Nanobody design against the N-terminal domain of a Pseudonocardiaceae resolvase

Target, the resolvase N-terminal domain: MDATPQARPAPLIYGYVWSARDQPERVADCQEALRQWSARRGWVLGAIFTDIGAPLDSADRIGFRGLLDALSLPNAAGMAVLDSGHLSPSANVVLEQVRQVRHLGAAVFVRDGGLPEAAAKLCQQQGQRTP

Starting nanobody: QVQLQESGGGLVQPGGSLRLSCAASGFTFSDYVMSWVRQAPGKGLEVVSDINTSGDSTYYADSVRGRFTISRDNAKNTLYLQMNSLKPEDTAVYYCAKREVTEEGVYYDYRGPGTQVTVSS

The two are predicted to dock like this:
Amino acid sequence: MDATPQARPAPLIYGYVWSARDQPERVADCQEALRQWSARRGWVLGAIFTDIGAPLDSADRIGFRGLLDALSLPNAAGMAVLDSGHLSPSANVVLEQVRQVRHLGAAVFVRDGGLPEAAAKLCQQQGQRTP
Amino acid sequence: QVQLQESGGGLVQPGGSLRLSCAASGFTFSDYVMSWVRQAPGKGLEVVSDINTSGDSTYYADSVRGRFTISRDNAKNTLYLQMNSLKPEDTAVYYCAKREVTEEGVYYDYRGPGTQVTVSS
């Protein structure tokens, strides 16, 4: 019996962009950076969810809620952000957002700067075999 | 250690039904997307169906859509596949799989013995 994991060629990843202000050029640049990064990584980029404004938490962000809905579909592999500032300036909010994604069985990828320590620990368990 | 044990296969006539089960242990079952994969004689692996962590969203290969139903019971660490309107083309060894996501891609970790389904007149 073969118990060895078998790789798939192109994971389905959803991007996320947050901007505190309505800055269409900045948002477009972030979206393009996500497309370029996804292409370099060999990902299938499904959609890029975007929020504008100063949300209080993840429940107030319509785009992030849509991202979670996309990640609840079983063919979604994970999400991608350019840096943790797109999630939140608060380490506690980032941790909660990452918990939500990880509980859906999805990975979190960050291009620049990593995640706050507690959230990074949750992501270090991505793809690990469990005892 | 991750353990997956499939059961419920057998010999059935075309049009018949079977219900497969997979007992899982050694990992937090409710945190993983789970799948059924199958391997027909002389063929590669085919992903038959996926189910998300909560069980409220599913995916089916076109060849089984409308005939097969995947489900899970997170309290019992058990995955199910209800197979109705079986066809000879469904003959295969069926494995349950834990979906893994790594920087390299998505893998299906199928380590159980599988359960044989044979659909024949």

The starting binder sat over the target's S72–A77 and H103–A107 stretches, with contacts extending to R41 and both ends of the chain. All structures and binding effects here were predicted by computation, and none was measured. Residues are numbered sequentially along each chain, without an antibody numbering scheme. Each change was made to the best design so far, initially the starting nanobody.

1. D50→A shortened a CDR2 aspartate that rested against target P74. Modeling suggested that, upon this change, the binder lost much of its affinity for the target. No reliable bound arrangement emerged, possibly because alanine offered neither the reach nor the polarity of aspartate.

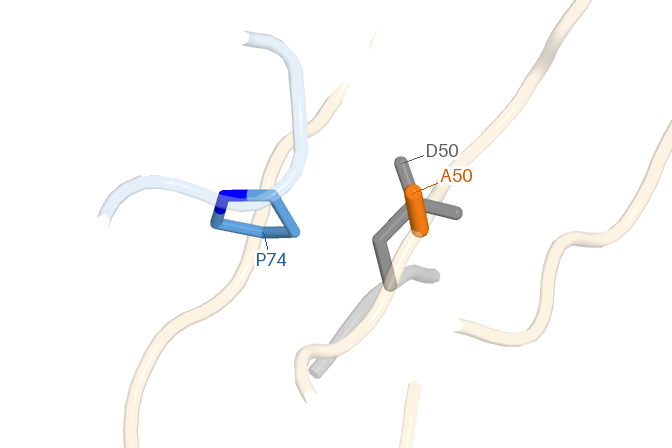
D50→A beside target P74, with the old side chain in gray, the new one in orange and the target in blue. Only one of the repeated predictions is pictured each time, with dashes for its possible hydrogen bonds; the text goes by what most predictions agree on, which may be fewer bonds.

2. G26→Y added an aromatic ring in CDR1, where glycine had only grazed target T130 and P131. In silico, the change left affinity about the same. The tyrosine found no consistent partner on the target, and G26 was kept.

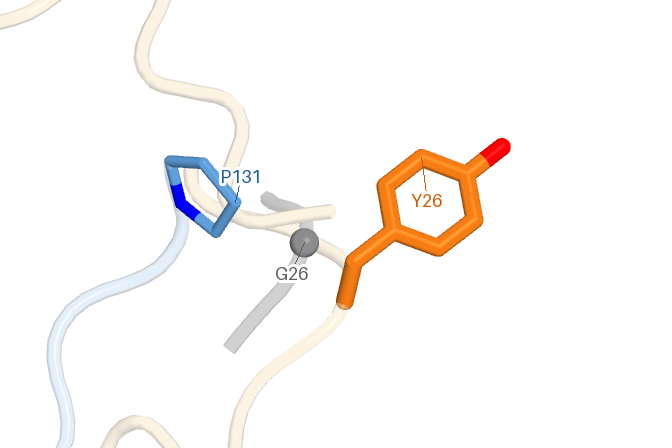
G26→Y near target P131.

3. R99→Y replaced the CDR3 arginine that hydrogen-bonded to the backbone of target P74, A76 and G105. The binder with this change was a far weaker predicted hit than the best design so far. It could not be placed with confidence. A tyrosine hydroxyl probably could not bridge the target's loops as arginine's branched, donor-rich tip had.

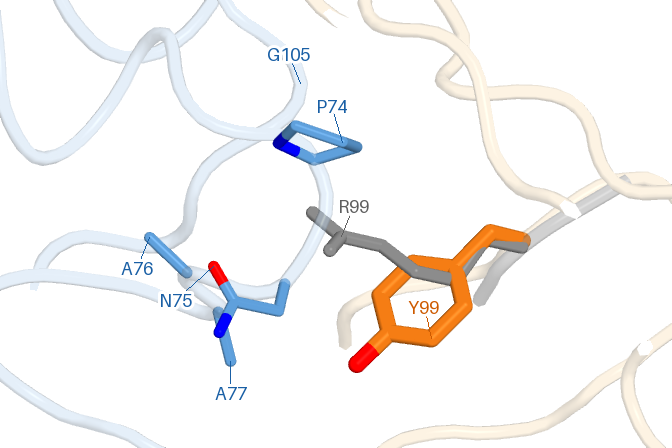
R99→Y overlaid on the earlier pose, with target P74–A77 and G105.

4. S57→D put a negative charge on a CDR2 position that lightly touched target S72, L73 and P74. With the change applied, predicted binding was greatly reduced. The complex became uncertain, and serine's faint contacts did not explain so large a loss.

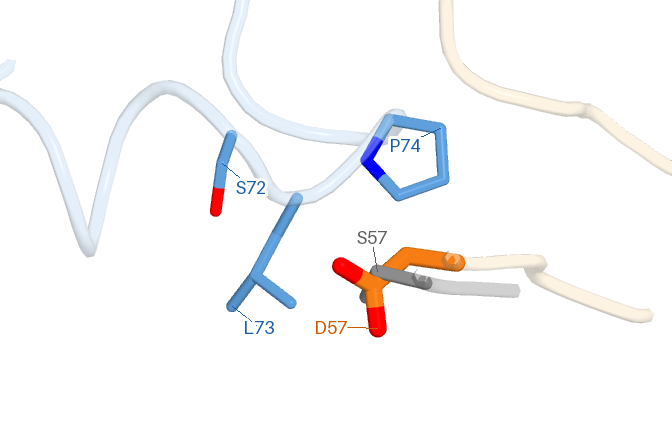
S57→D beside target S72, L73 and P74.

5. Y107→R exchanged a CDR3 tyrosine lying against target Q6 for a positively charged residue. Modeled binding by the variant trailed that of the best design so far. Its placement was unresolved, though repulsion from target arginines such as R8 and R129 may have contributed.

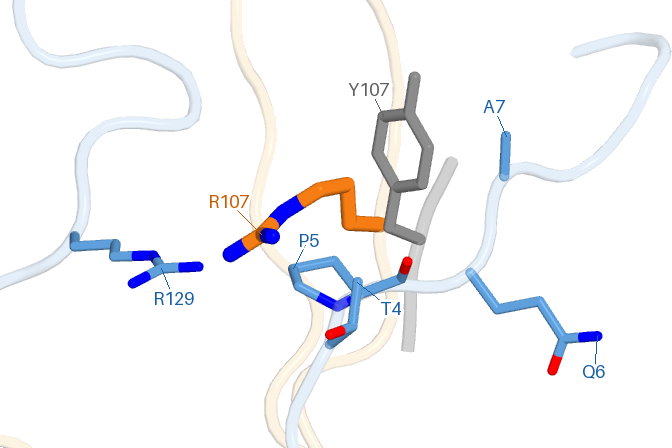
Y107→R overlaid on the earlier pose, with target T4–A7 and R129.

6. V101→Q put a longer, polar side chain where CDR3 packed against target A77 and A107. Compared with the best design so far, it was predicted to reduce affinity sharply. No dependable complex resulted. The small nonpolar patch likely suited a compact valine better than an amide needing room and hydrogen-bond partners.

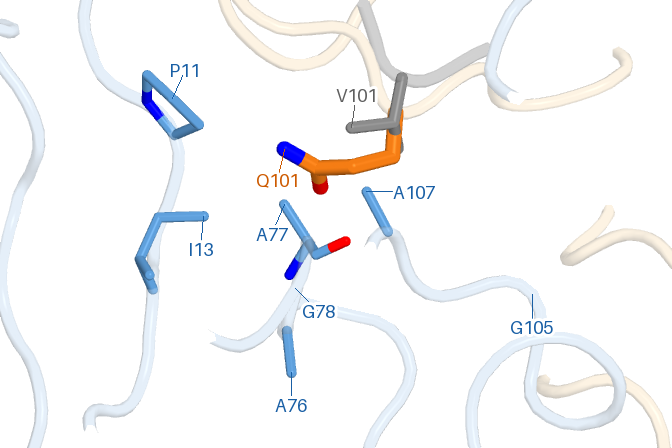
V101→Q overlaid on the earlier pose, with target residues including I13, A77 and A107.

7. Y107→E made the CDR3 position next to target Q6 acidic. Modeling suggested that the binder retained its affinity, although glutamate made no lasting contact. Taken with trial 5, this implied that the ring was dispensable and a positive charge unwelcome. The change was not carried forward.

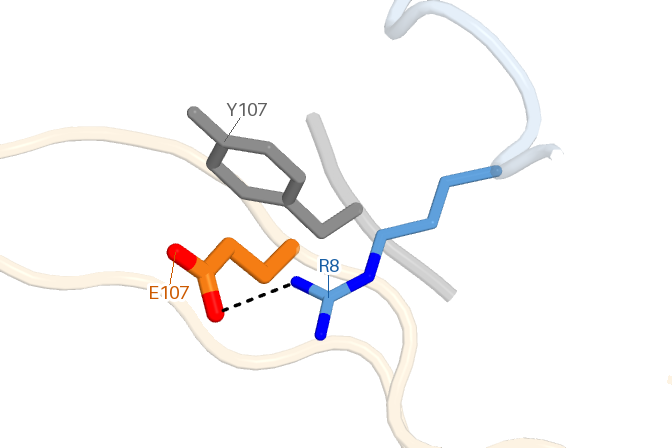
Y107→E near target R8, with the earlier binder overlaid on the new pose.

8. D31→L replaced a CDR1 aspartate that hydrogen-bonded to target H103. In silico, affinity was essentially unaltered. Leucine packed against H103 instead, and the binder shifted: its Y32 met target Q126, its V101 met target F109, and its E103 backbone hydrogen-bonded to target W43. These gains may only have offset the lost bond, and D31 stayed.

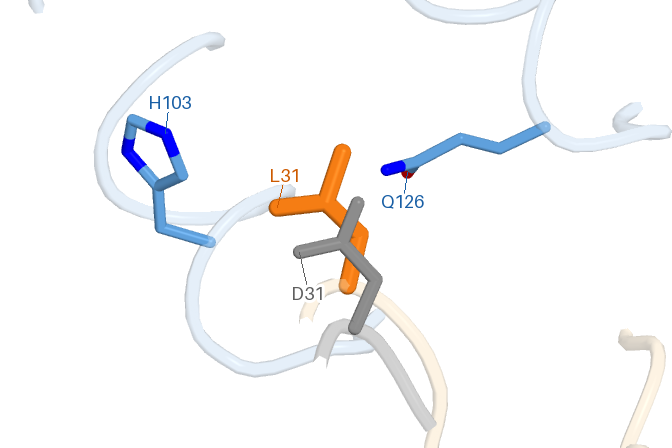
D31→L with target H103 and Q126.

9. G26→I placed a branched, nonpolar side chain at the CDR1 position skimming target T130 and P131. The resulting binder was a predicted hit comparable to the best design so far. Isoleucine, like tyrosine, held no stable contact. A salt bridge appeared between binder D50 and target R8 without evident benefit, and the change was set aside.

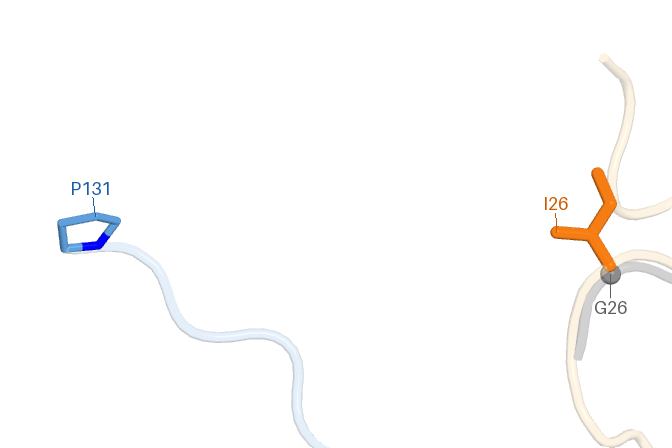
G26→I near target P131.

10. N52→Y enlarged a CDR2 residue that hydrogen-bonded to the backbone of target S72. With this change applied, computed binding fell steeply. The variant had no well-defined position on the target, perhaps because the ring could not fit where the small amide had approached the backbone.

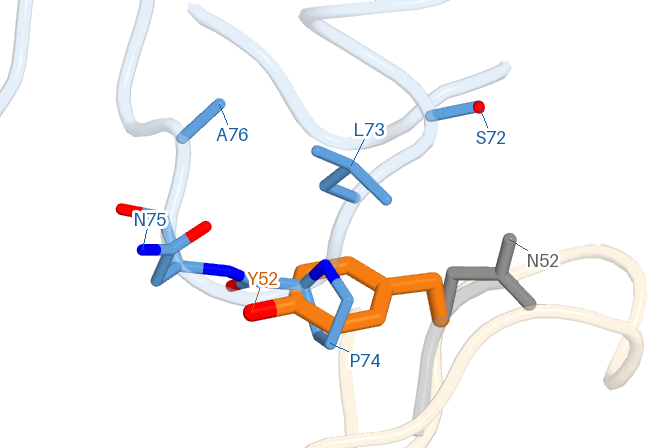
N52→Y overlaid on the earlier pose, with target S72–A76.

11. R99→D reversed the charge of the CDR3 residue bonded to the backbone of target P74, A76 and G105. Predicted binding by the variant fell far behind that of the best design so far. No convincing pose was found. Aspartate is short and cannot donate hydrogen bonds to carbonyls, so this result, like trial 3, pointed to a need for arginine's reach and donors.

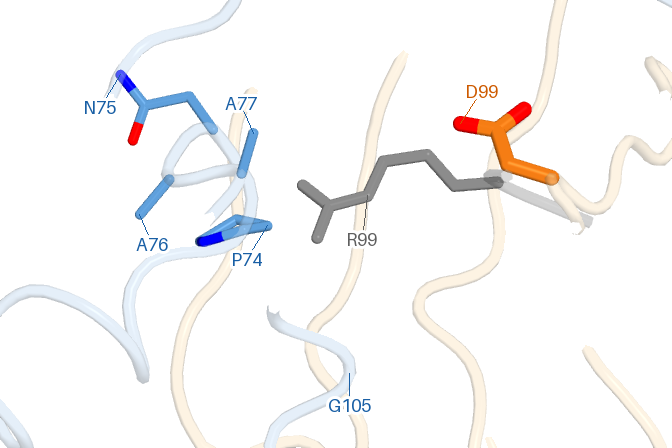
R99→D overlaid on the earlier pose, with target P74–A77 and G105.

12. D50→I made the CDR2 residue against target P74 hydrophobic. Compared with the best design so far, it was predicted to reduce affinity, though less severely than alanine had. The bound geometry was uncertain. Bulk may have replaced part of aspartate's contribution without supplying its polar character.

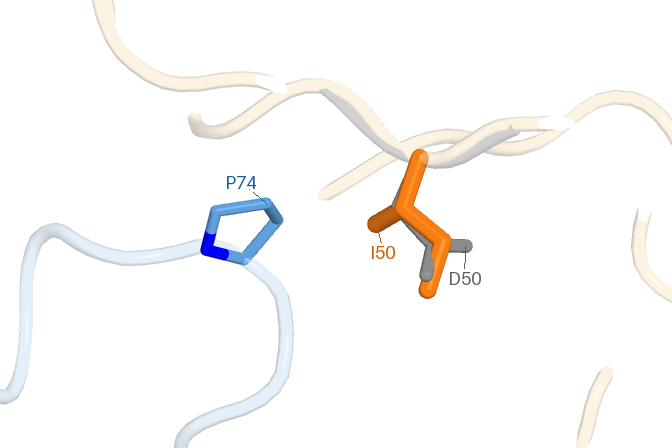
D50→I overlaid on the earlier pose, with target P74.

13. G105→S added a small polar side chain to the binder's CDR3, at a glycine that brushed target P11. Modeling suggested that, upon this change, the binder gained affinity for the target. Serine had no persistent target contact, so the contacts did not explain the gain; it may have restrained the loop in a useful shape. S105 was carried forward.

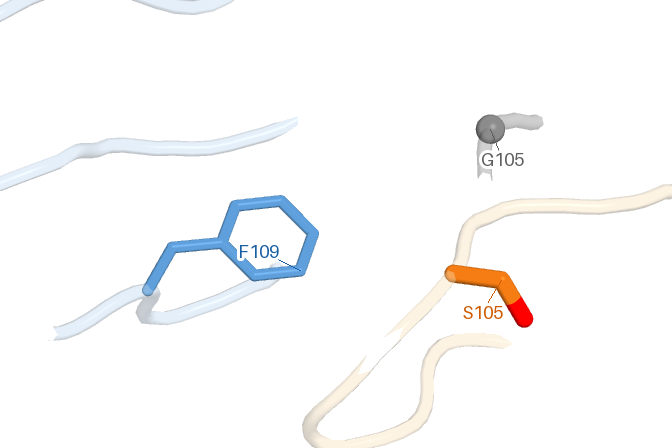
Binder G105→S near target F109, with the earlier binder overlaid on the new pose.

14. E104→D shortened the neighboring CDR3 residue, which had no regular contact with the target. In silico, the change raised affinity over the S105 design, and it was kept. The backbone of D104 hydrogen-bonded to target R41, and the pose shifted. Binder framework residues L45 and V47 settled against target P9, and binder D50 reached target N75. Meanwhile, binder D31 lost its bond to target H103, and binder N52 let go of target S72 and P74. Since the charge was unchanged, the benefit probably came from this reseating.

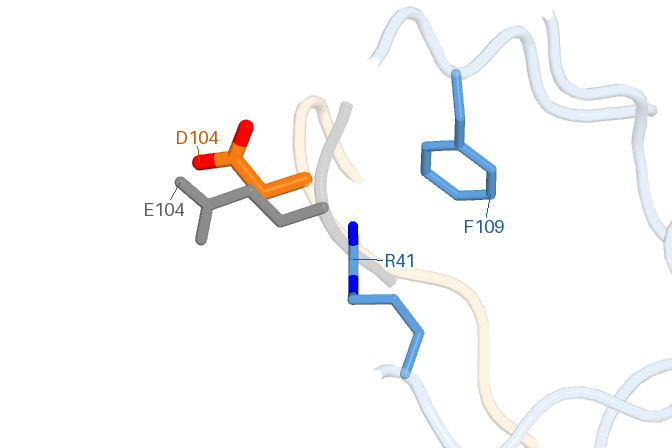
E104→D with target R41 and F109.

15. T53→K lengthened a CDR2 residue that had originally contacted target H103 and L104 but by now only grazed Q128. The binder with this change was a stronger predicted hit than the best design so far, and K53 joined S105 and D104. Lysine hydrogen-bonded to the backbone of target H103, while binder V101 gained packing against target A106. The long side chain likely let its amine reach a carbonyl at the end of the target helix, where positive charge tends to be favorable.

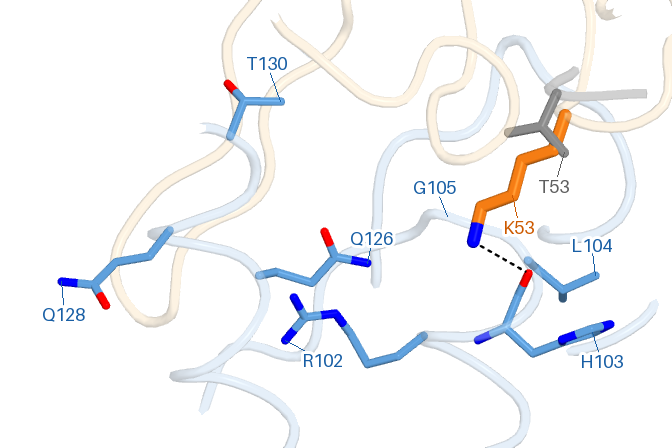
T53→K with target R102–G105, Q126, Q128 and T130.

16. E103→D shortened a CDR3 glutamate that now lay against target C123 and Q124 and hydrogen-bonded to Q124. With the change applied, predicted binding was maintained. Aspartate preserved the packing, and a backbone-to-backbone bond with C123 took the place of the Q124 bond, apparently an even trade. E103 was retained.

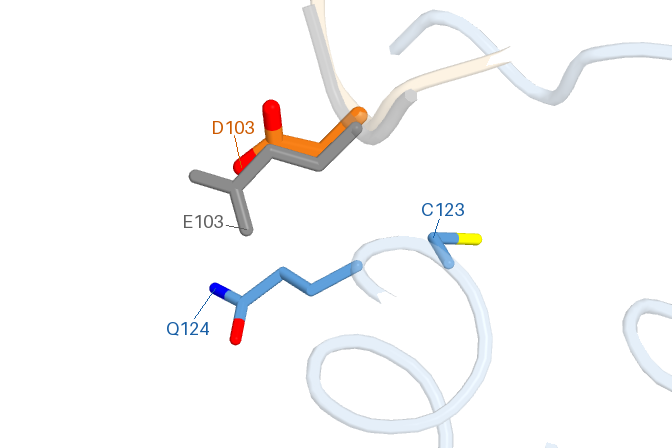
E103→D with target C123 and Q124.

17. D50→E extended the CDR2 aspartate nestled against target P74 and N75, keeping its charge. Modeled binding by the variant lagged far behind that of the best design so far. Glutamate still touched P74 but no longer packed against N75. Together with the alanine and isoleucine results on the starting design, this suggested that aspartate's size and polarity both mattered.

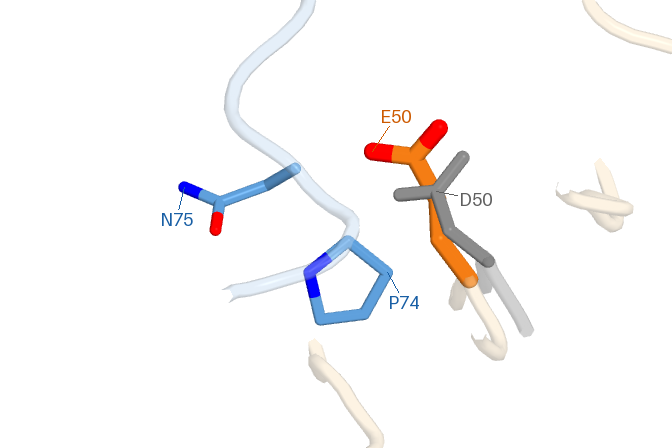
D50→E with target P74 and N75.

The best design overall carried T53→K, E104→D and G105→S. It was predicted to bind far better than the starting nanobody, with a confidently modeled interface.

Final sequence: QVQLQESGGGLVQPGGSLRLSCAASGFTFSDYVMSWVRQAPGKGLEVVSDINKSGDSTYYADSVRGRFTISRDNAKNTLYLQMNSLKPEDTAVYYCAKREVTEDSVYYDYRGPGTQVTVSS

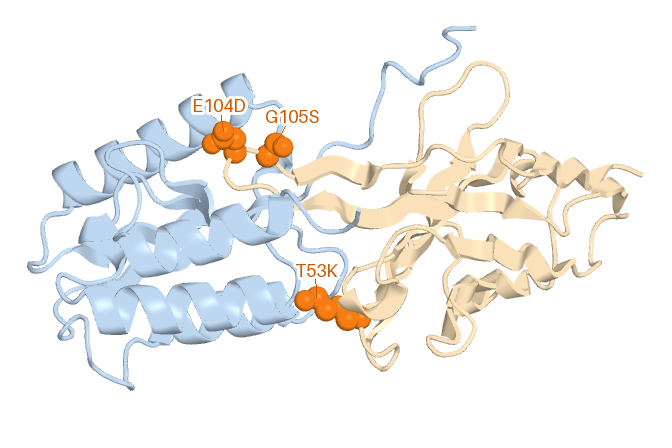
The final complex, with the target in pale blue, the binder in pale orange and the side chains changed by T53→K, E104→D and G105→S as orange spheres.

The predictions favored a binder built around R99, V101 and D50. Position 99 called for a long hydrogen-bond donor to the backbone of target P74, A76 and G105. Position 101 suited a compact hydrophobic residue against the patch around target A107, and position 50 a short acidic one beside target P74 and N75. Every replacement tried at these positions lowered predicted affinity.

Around that core, the predictions favored lysine at binder position 53 to reach the backbone of target H103, aspartate at 104 and serine at 105, with either acidic residue serving at 103. In the final model, binder D31 also formed a salt bridge with target R129, binder V106 lay against target P11, A77 and F109, binder Y59 against target P74 and N75, and binder L45 and V47 against target P9. These contacts were not tested individually.

On the starting design, the predictions argued against tyrosine at binder position 52, aspartate at 57 and arginine at 107. Larger side chains at 26, leucine at 31 and glutamate at 107 were tolerated but offered no predicted gain.